The nanobody covered a patch of steroid Delta-isomerase from Comamonas testosteroni where strands presented aromatic and aliphatic side chains. A helix bordered this greasy surface, along with loops that offered backbone groups and acidic residues. All structures and binding outcomes described here were computed predictions, with no affinity measurements behind them.

Target sequence: MNTPEHMTAVVQRYVAALNAGDLDGIVALFADDATVEDPVGSEPRSGTAAIREFYANSLKLPLAVELTQEVRAVANEAAFAFTVSFEYQGRKTVVAPIDHFRFNGAGKVVSMRALFGEKNIHAGA

Starting nanobody sequence: QLQLVESGGGLVQAGGSMRLSCAASRNTLFYPVGWHRQAPGKQRELVAKIRLLDTDYADSVKGRFTISRDNTKNTVYLQMNSLKVEDTAVYYCAALDFTGRKLYWGQGTQVTVSS

Computed backbone of the complex, before any changes:
């Protein structure tokens, strides 16, 4: 179930759903008991309701999301580098995280961890 | 090193309005930013918080206080309407870094509501 092809396709669907503002499409990728730690070091969100709330809040602004390198997908894990761009009150922001997905035996994301720090956040003047 | 500076406090009559400002030394869009207050002899309590567009309020201020952000000025505001004598306190701006591990505080601004 967790072939590199499957895991890469899930990452691509995640990116597409973010670009489309497709909240249901994002949530459907996650297991019911999944966690989202975004950024790494913050309080993890656990379970479908918390994850839905997190992404609903993120999607209050239109996002432009682009993969910047090939997806790394091996065993039951994928990691991907990408950019998220948005504009808020006339200021453009670009965040350049590396996200990590761990998959369960049913091919659902059971853990998402977003690695970025202050150096990976670029706000325009 | 994030610095926070509160302003806008002072004396106001009950029923009046006041706006507090929290100017940050850098952008805090991804940081949870909150207003806390401490009345004499009482513990500091969270009044309102904002992260991106998500806001939350203490029950005692719902419908009277509004937290907002001007992202172009790195400033978070607390609009306080229908002020009561019990709102008298030192108001502090606080921001939690984007990892949730380090808390930054301003020096506070006094709000005094007279009857």

Residues are numbered sequentially along each chain, without an antibody numbering scheme. At the start, the binder's first loop, CDR1, lay against the target's strands and Glu118. CDR2 reached target Lys60, Leu61 and Tyr88, while CDR3 met the loops around target Gly41 and Gly117. The binder's framework added hydrogen bonds to target Gln89 and Arg91. Each variant was made from the best design so far and compared with it.

The first swap, Phe30Ile, replaced a CDR1 ring that rested against target Phe86, Val95 and Ile121. It was predicted to leave binding about unchanged and was not kept. Ile30 touched target Phe116 and Ile121, and binder Lys49 gained a salt bridge to target Glu43. A smaller hydrophobic residue could apparently serve here, with some rearrangement around it.

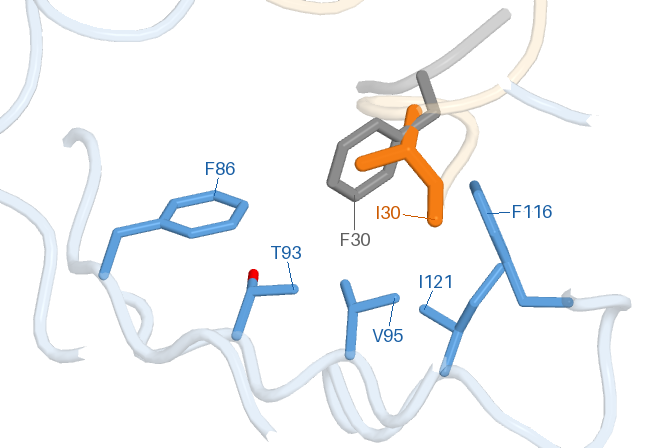
Phe30Ile is shown with target Phe86, Val95, Phe116 and Ile121, the old side chain in gray, the new one in orange and the target's residues in blue. Dashes in these pictures mark polar contacts in a single prediction; the text follows the consensus of the predictions, so the two can differ.

Three changes were then made together: Phe30Gln/Arg51Leu/Arg101Thr. Besides the ring at 30, they removed a CDR2 arginine near target Arg45 and a CDR3 arginine that hydrogen-bonded to the backbone of target Gly41. The predicted outcome was a decline in binding, and the variant was dropped. It could not be placed reliably on the target. A polar glutamine may have suited the greasy strands poorly, though this variant alone could not separate the three swaps.

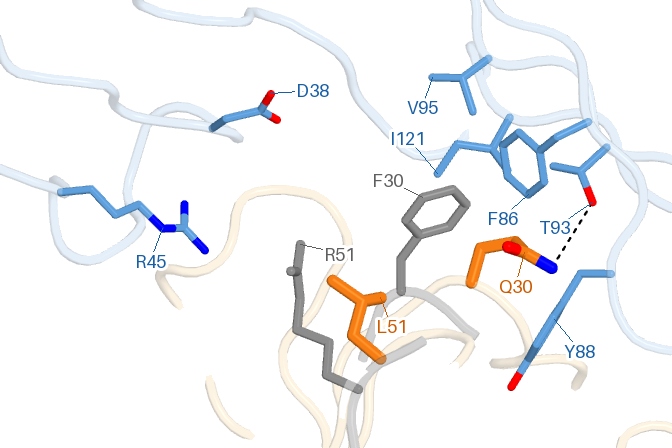
Phe30Gln and Arg51Leu are shown with target Asp38, Arg45, Phe86, Val95 and Ile121.

Leu29Trp enlarged a CDR1 residue nestled against target Phe86 and Tyr88. In the prediction, this form performed worse than the starting design and was discarded. No dependable binding geometry emerged, but the double ring of tryptophan was plausibly too bulky for the space beside those two aromatics.

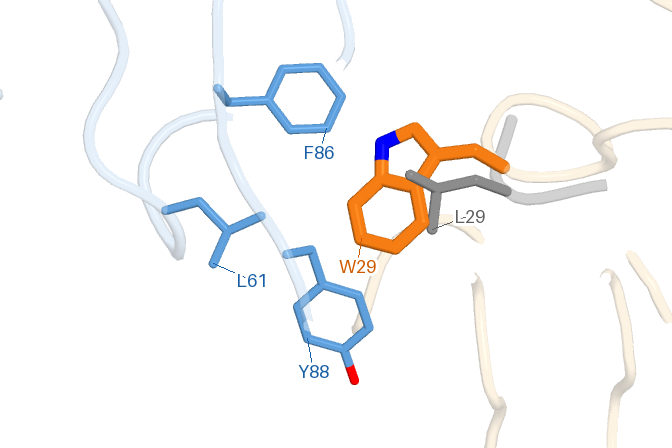
Leu29Trp is shown beside target Leu61, Phe86 and Tyr88.

Phe30Ser/Asp54His/Arg101Asn altered the ring on the target's strands, a CDR2 aspartate near target Glu53, and the arginine at target Gly41. It left the binder's predicted hold looser and was not carried forward. Its position on the target was uncertain. Serine offers little of phenylalanine's nonpolar surface, which was one possible cause among the three changes.

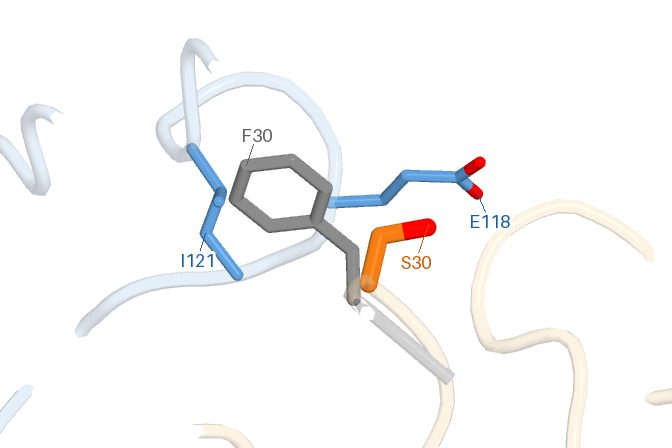
Phe30Ser is shown with target Glu118 and Ile121, the old binder overlaid on the new pose.

Asn27Trp put a large ring where a CDR1 asparagine had only grazed target Arg91. The complex was expected to form about as readily as before, so asparagine stayed. Trp27 lay against target Thr93 and Ile121, but binder Tyr31 lost its hydrogen bond to target Glu118. Gains and losses may have roughly cancelled.

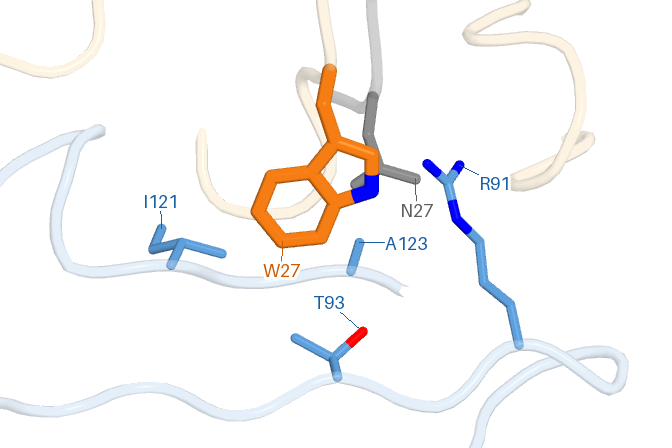
Asn27Trp is shown among target Arg91, Thr93, Ile121 and Ala123.

Phe98Lys introduced a charge where a CDR3 ring had lain across target Pro39, Phe116, Gly117 and Glu118. The variant showed reduced binding in the prediction and was set aside, with no trustworthy pose to inspect. Although lysine could in principle pair with target Glu118, this largely nonpolar spot probably favored a hydrophobic side chain.

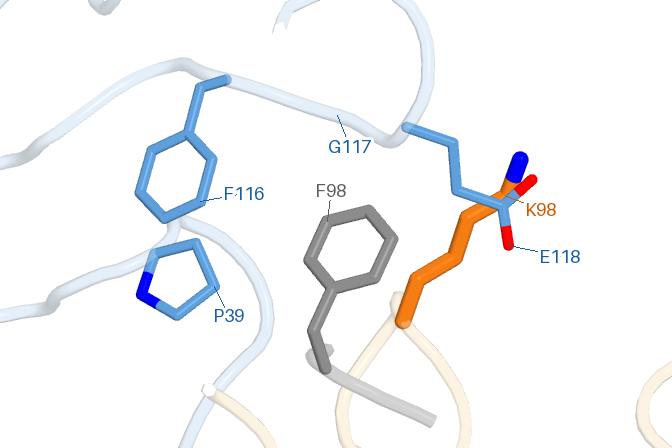
Phe98Lys is shown with target Pro39, Phe116, Gly117 and Glu118.

Arg26His/Arg51Tyr/Leu53Tyr changed an arginine salt-bridged to target Glu118, the arginine near target Arg45, and a CDR2 leucine tucked against target Lys60, Leu61 and Tyr88. The combination was predicted to weaken binding and was dropped. Its contacts could not be assigned with confidence. Losing the salt bridge or crowding CDR2 with two rings could each have contributed.

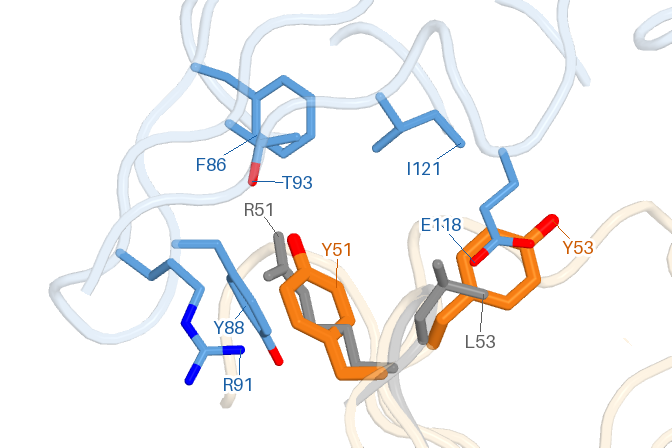
Arg51Tyr and Leu53Tyr are shown with target Phe86, Tyr88, Arg91 and Glu118, the old binder overlaid on the new pose.

Another change, Leu29Phe, was made to the leucine beside target Phe86 and Tyr88. The computed outcome was no clear change in binding, and leucine was retained. Phe29 kept both partners and also reached target Leu61, while the hydrogen bond from binder Tyr31 to target Glu118 disappeared. Taken with the tryptophan result, this suggested room for a single ring but no advantage in having one.

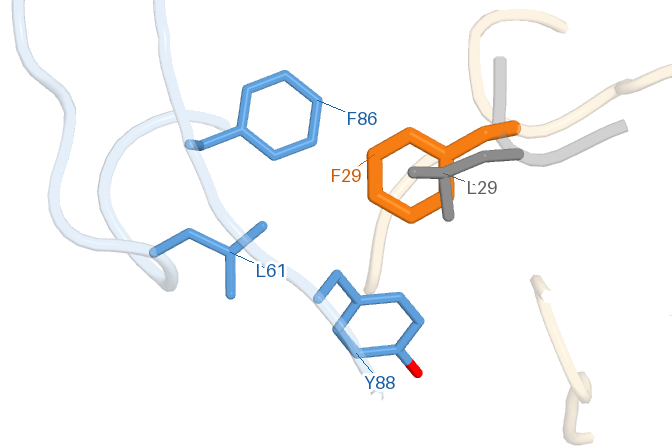
Leu29Phe is shown beside target Leu61, Phe86 and Tyr88.

Thr99Trp replaced a CDR3 residue whose backbone hydrogen-bonded to that of target Ser42. This form was predicted to perform on a par with the starting design and was not adopted. Trp99 only skimmed target Val40, Gly41, Ser42 and Gly117. A large side chain generally helps when it becomes buried, and this one seemed to find no pocket.

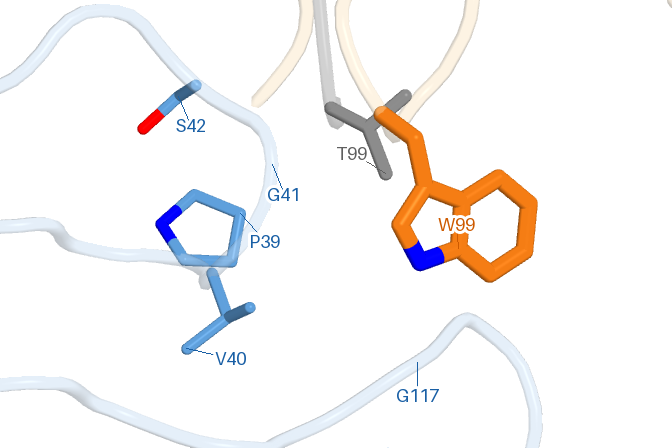
Thr99Trp is shown with target Pro39, Val40, Gly41, Ser42 and Gly117.

Tyr31Asp/Phe98Val/Arg101Lys changed the tyrosine bonded to target Glu118, the ring over target Pro39 and Phe116, and the arginine at target Gly41. It left the modelled hold about as it was, and none of the swaps was kept. Val98 contacted target Pro39, Phe116, Gly117 and Ile121, and Lys101 preserved the backbone hydrogen bond. Asp31 brought a negative charge close to target Glu118, so repulsion might have masked a gain elsewhere. In this company, position 98 did not appear to need a ring.

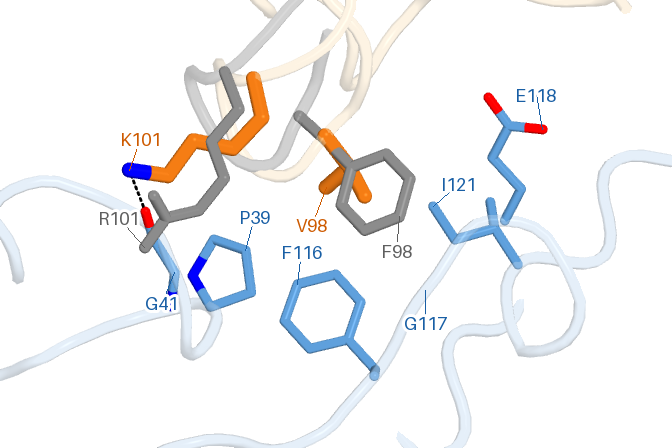
Phe98Val and Arg101Lys are shown with target Pro39, Gly41, Phe116, Gly117 and Ile121.

Leu53Tyr/Thr99Tyr/Arg101Tyr placed tyrosines at the CDR2 contact with target Lys60, Leu61 and Tyr88 and at the CDR3 contacts with target Ser42 and Gly41. The complex was expected to form less readily, and the variant was rejected. No reliable pose was found. Since position 99 had tolerated tryptophan and Leu53Tyr had now appeared in two weaker variants, position 53 was a reasonable but unproven suspect.

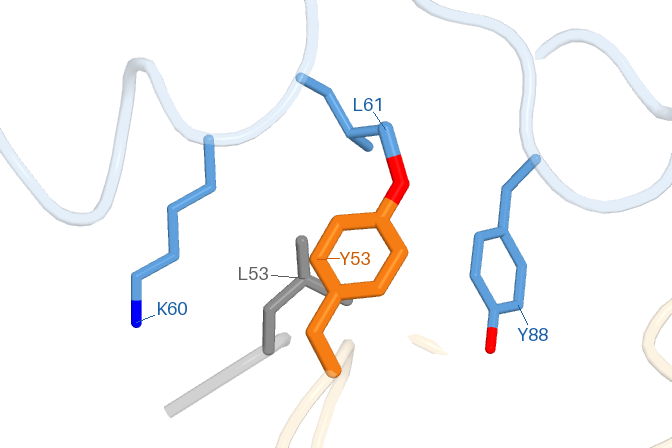
Leu53Tyr is shown against target Lys60, Leu61 and Tyr88.

Arg101Thr, this time alone, shortened the side chain that leaned on target Gly41 and bonded to its backbone. The variant showed essentially unchanged predicted binding, so arginine remained. Thr101 made no lasting contact, while hydrogen bonds appeared between binder Asp54 and target Asn57 and between binder Thr72 and target Arg91. The arginine's contact seemed dispensable, or at least easily compensated.

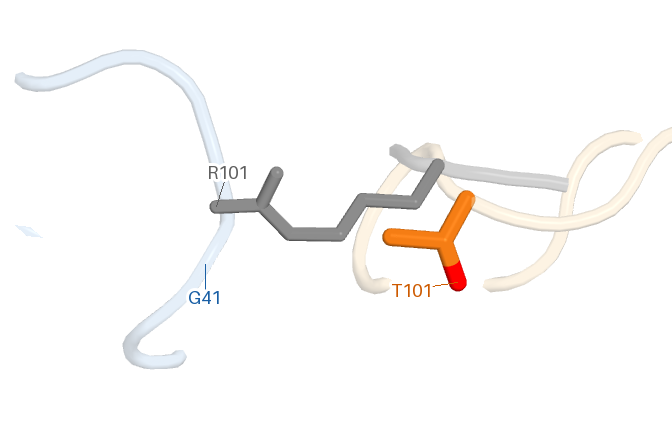
Arg101Thr is shown next to target Gly41.

Arg51Leu, also alone, removed the positive charge near target Arg45. It was predicted to leave binding much the same and was not kept. Leu51 had no consistent partner on the target, and relieving the like-charge pairing brought no evident benefit. With Arg51Leu and Arg101Thr each harmless separately, Phe30Gln became the likeliest cause of the decline when all three were combined.

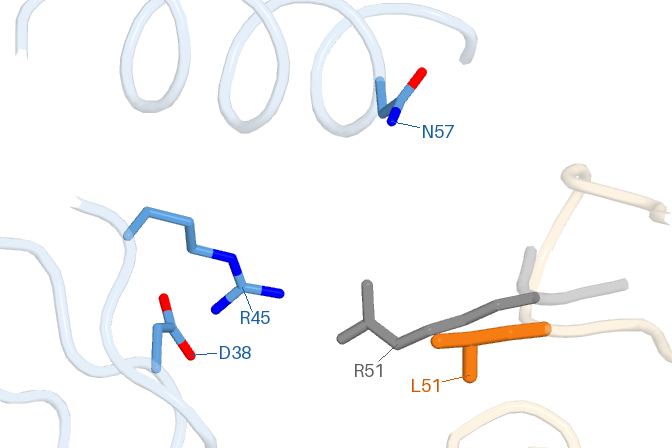
Arg51Leu is shown with target Asp38, Arg45 and Asn57.

The next change, Leu53Met, was made at the CDR2 contact with target Lys60, Leu61 and Tyr88. The predicted outcome was a slight improvement, making this the best design so far. Met53 touched the same three residues, so the small gain came with no new partner for that side chain. Methionine is unbranched and flexible, and it may have settled among them a little more comfortably.

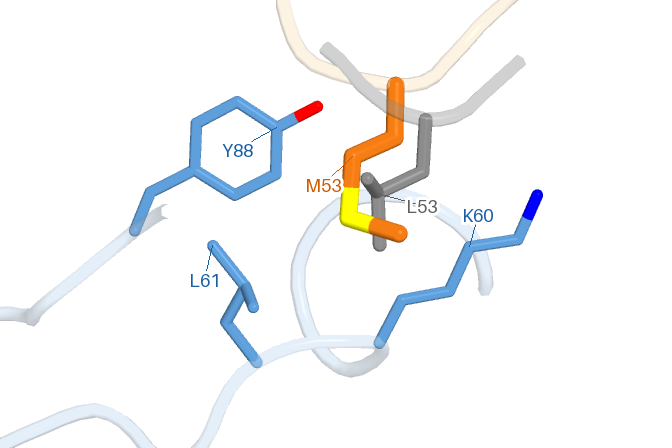
Leu53Met is shown against target Lys60, Leu61 and Tyr88.

Met53Phe then put a rigid ring in place of that methionine, beside the same three target residues. This form was predicted to perform worse than the best design so far, and methionine stayed. The binder could no longer be positioned with confidence. As a single swap, it supported what the two Tyr53 variants had suggested: the site seemed to accept an aliphatic chain more easily than an aromatic ring.

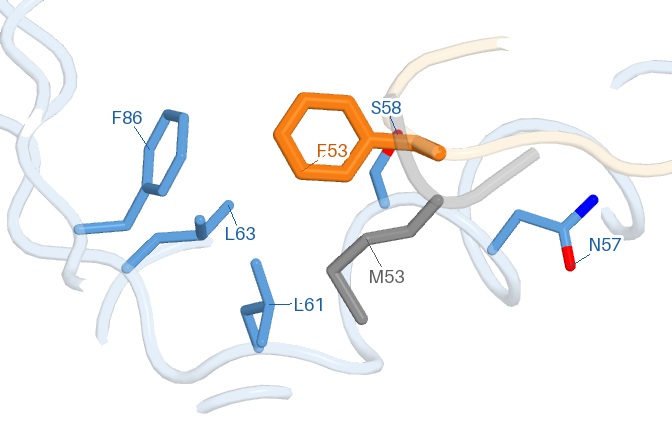
Met53Phe is shown with target Asn57, Ser58, Leu61, Leu63 and Phe86, the old binder overlaid on the new pose.

Arg51Lys/Met53Leu/Phe98Val changed the arginine near target Arg45, restored leucine at 53, and shrank the CDR3 ring, which now rested on target Phe116, Gly117, Glu118 and Ile121. It left the predicted hold roughly as it was and was not adopted. Lys51 had no stable contact, Leu53 kept only target Tyr88, and Val98 brushed the surface. New packing of binder Tyr31 on target Ile121 and binder Leu52 on target Lys60 may have made up the difference.

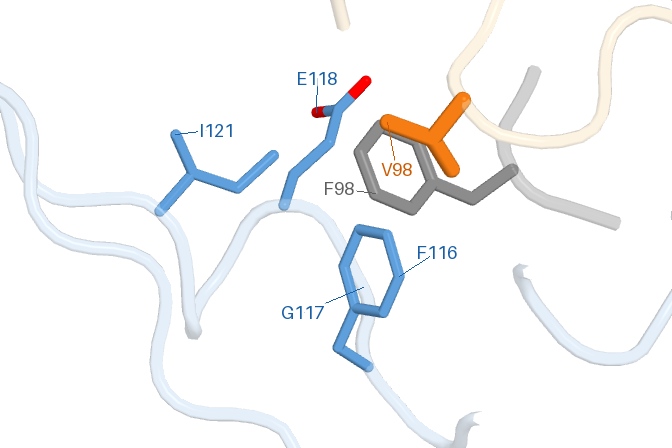
Phe98Val is shown with target Phe116, Gly117, Glu118 and Ile121.

Arg26His/Phe30Val/Tyr31Lys replaced both CDR1 partners of target Glu118, along with the ring then touching target Phe86, Val95, Phe116 and Ile121. The complex was expected to form about as readily, so the best design so far stood. His26 lost steady contact and Val30 only grazed target Phe86 and Ile121, but Lys31 formed a salt bridge to target Glu118. Moving that charge pair from position 26 to 31 may have cushioned the losses.

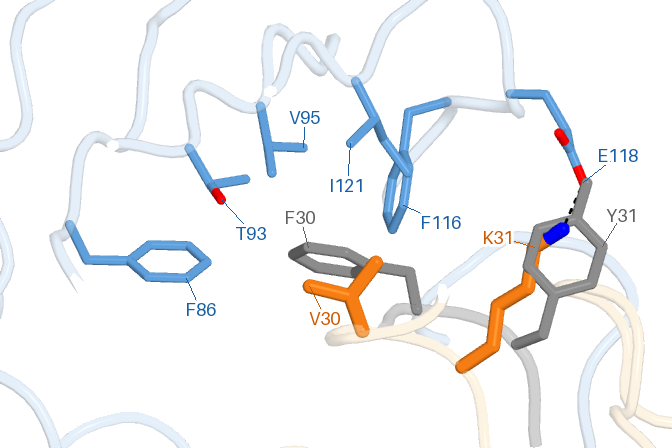
Phe30Val and Tyr31Lys are shown with target Phe86, Val95, Phe116, Glu118 and Ile121.

Phe30Leu/Asp54Ile/Phe98Ile exchanged the two rings that shared target Phe116 and Ile121, and the aspartate now lying against target Asn57. The variant showed improved binding in the prediction, and all three swaps were carried forward with Met53. Leu30 touched target Ile121, Ile54 rested on target Asn57, and Ile98 covered target Phe116, Gly117 and Ile121. The aliphatic chains may have fitted better, or removing an acid once close to target Glu53 may have helped. The contacts did not settle the matter, and no single swap could be credited.

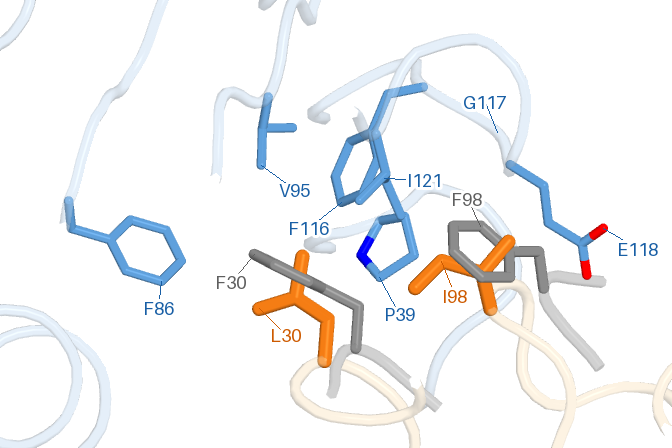
Phe98Ile and Phe30Leu are shown with target Pro39, Phe86, Val95, Phe116, Gly117 and Ile121.

Pro32Thr altered a CDR1 residue that had no consistent contact with the target. It was predicted to strengthen binding and was kept. Thr32 likewise made no steady contact, although binder Ile98 now reached target Pro39. Direct contacts at 32 could not explain the gain. Proline restricts the backbone, so replacing it may have let the neighboring loops settle differently.

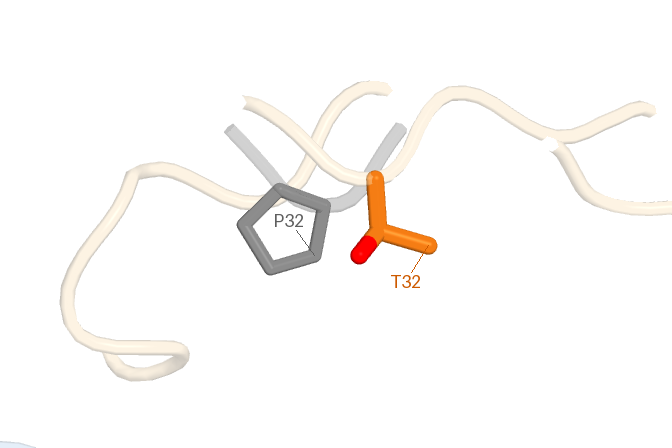
Pro32Thr is shown with no target residue close enough to be drawn.

The best design overall carried Phe30Leu/Pro32Thr/Leu53Met/Asp54Ile/Phe98Ile. It was predicted to bind far better than the starting nanobody, though its modelled interface was only moderately certain.

Final nanobody sequence: QLQLVESGGGLVQAGGSMRLSCAASRNTLLYTVGWHRQAPGKQRELVAKIRLMITDYADSVKGRFTISRDNTKNTVYLQMNSLKVEDTAVYYCAALDITGRKLYWGQGTQVTVSS

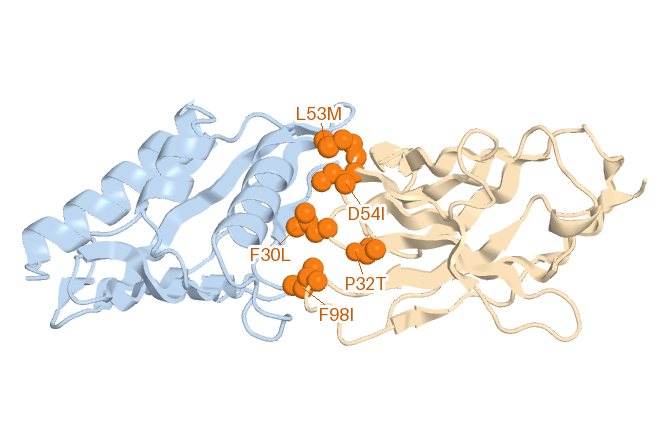
The whole final complex is shown with the target in pale blue, the binder in pale orange and the side chains that differ from the start as orange spheres.

For this target, the predictions favored medium-sized hydrophobic side chains at the main packing positions. Binder Leu29 lay on target Phe86 and Tyr88, Leu30 on target Ile121, and Ile98 on target Pro39, Phe116, Gly117 and Ile121. In CDR2, flexible Met53 was slightly preferred against target Lys60, Leu61 and Tyr88, flanked by Leu52 on target Phe86 and Ile54 on target Asn57 and Lys60. The gains at 30, 54 and 98 were supported only as a set, whereas threonine at 32 helped as a single swap, apparently indirectly.

Polar contacts surrounded this packing. Binder Arg26 and Tyr31 engaged target Glu118, and Arg101 made a seemingly optional bond to target Gly41. Framework residues Arg69, Asn71 and Asn74, which were never varied, held the target's stretch from Tyr88 to Arg91. The predictions argued against aromatic rings at 53, tryptophan at 29, lysine at 98 and, less directly, polar residues at 30, and they gave no reward for tryptophan at 27 or 99.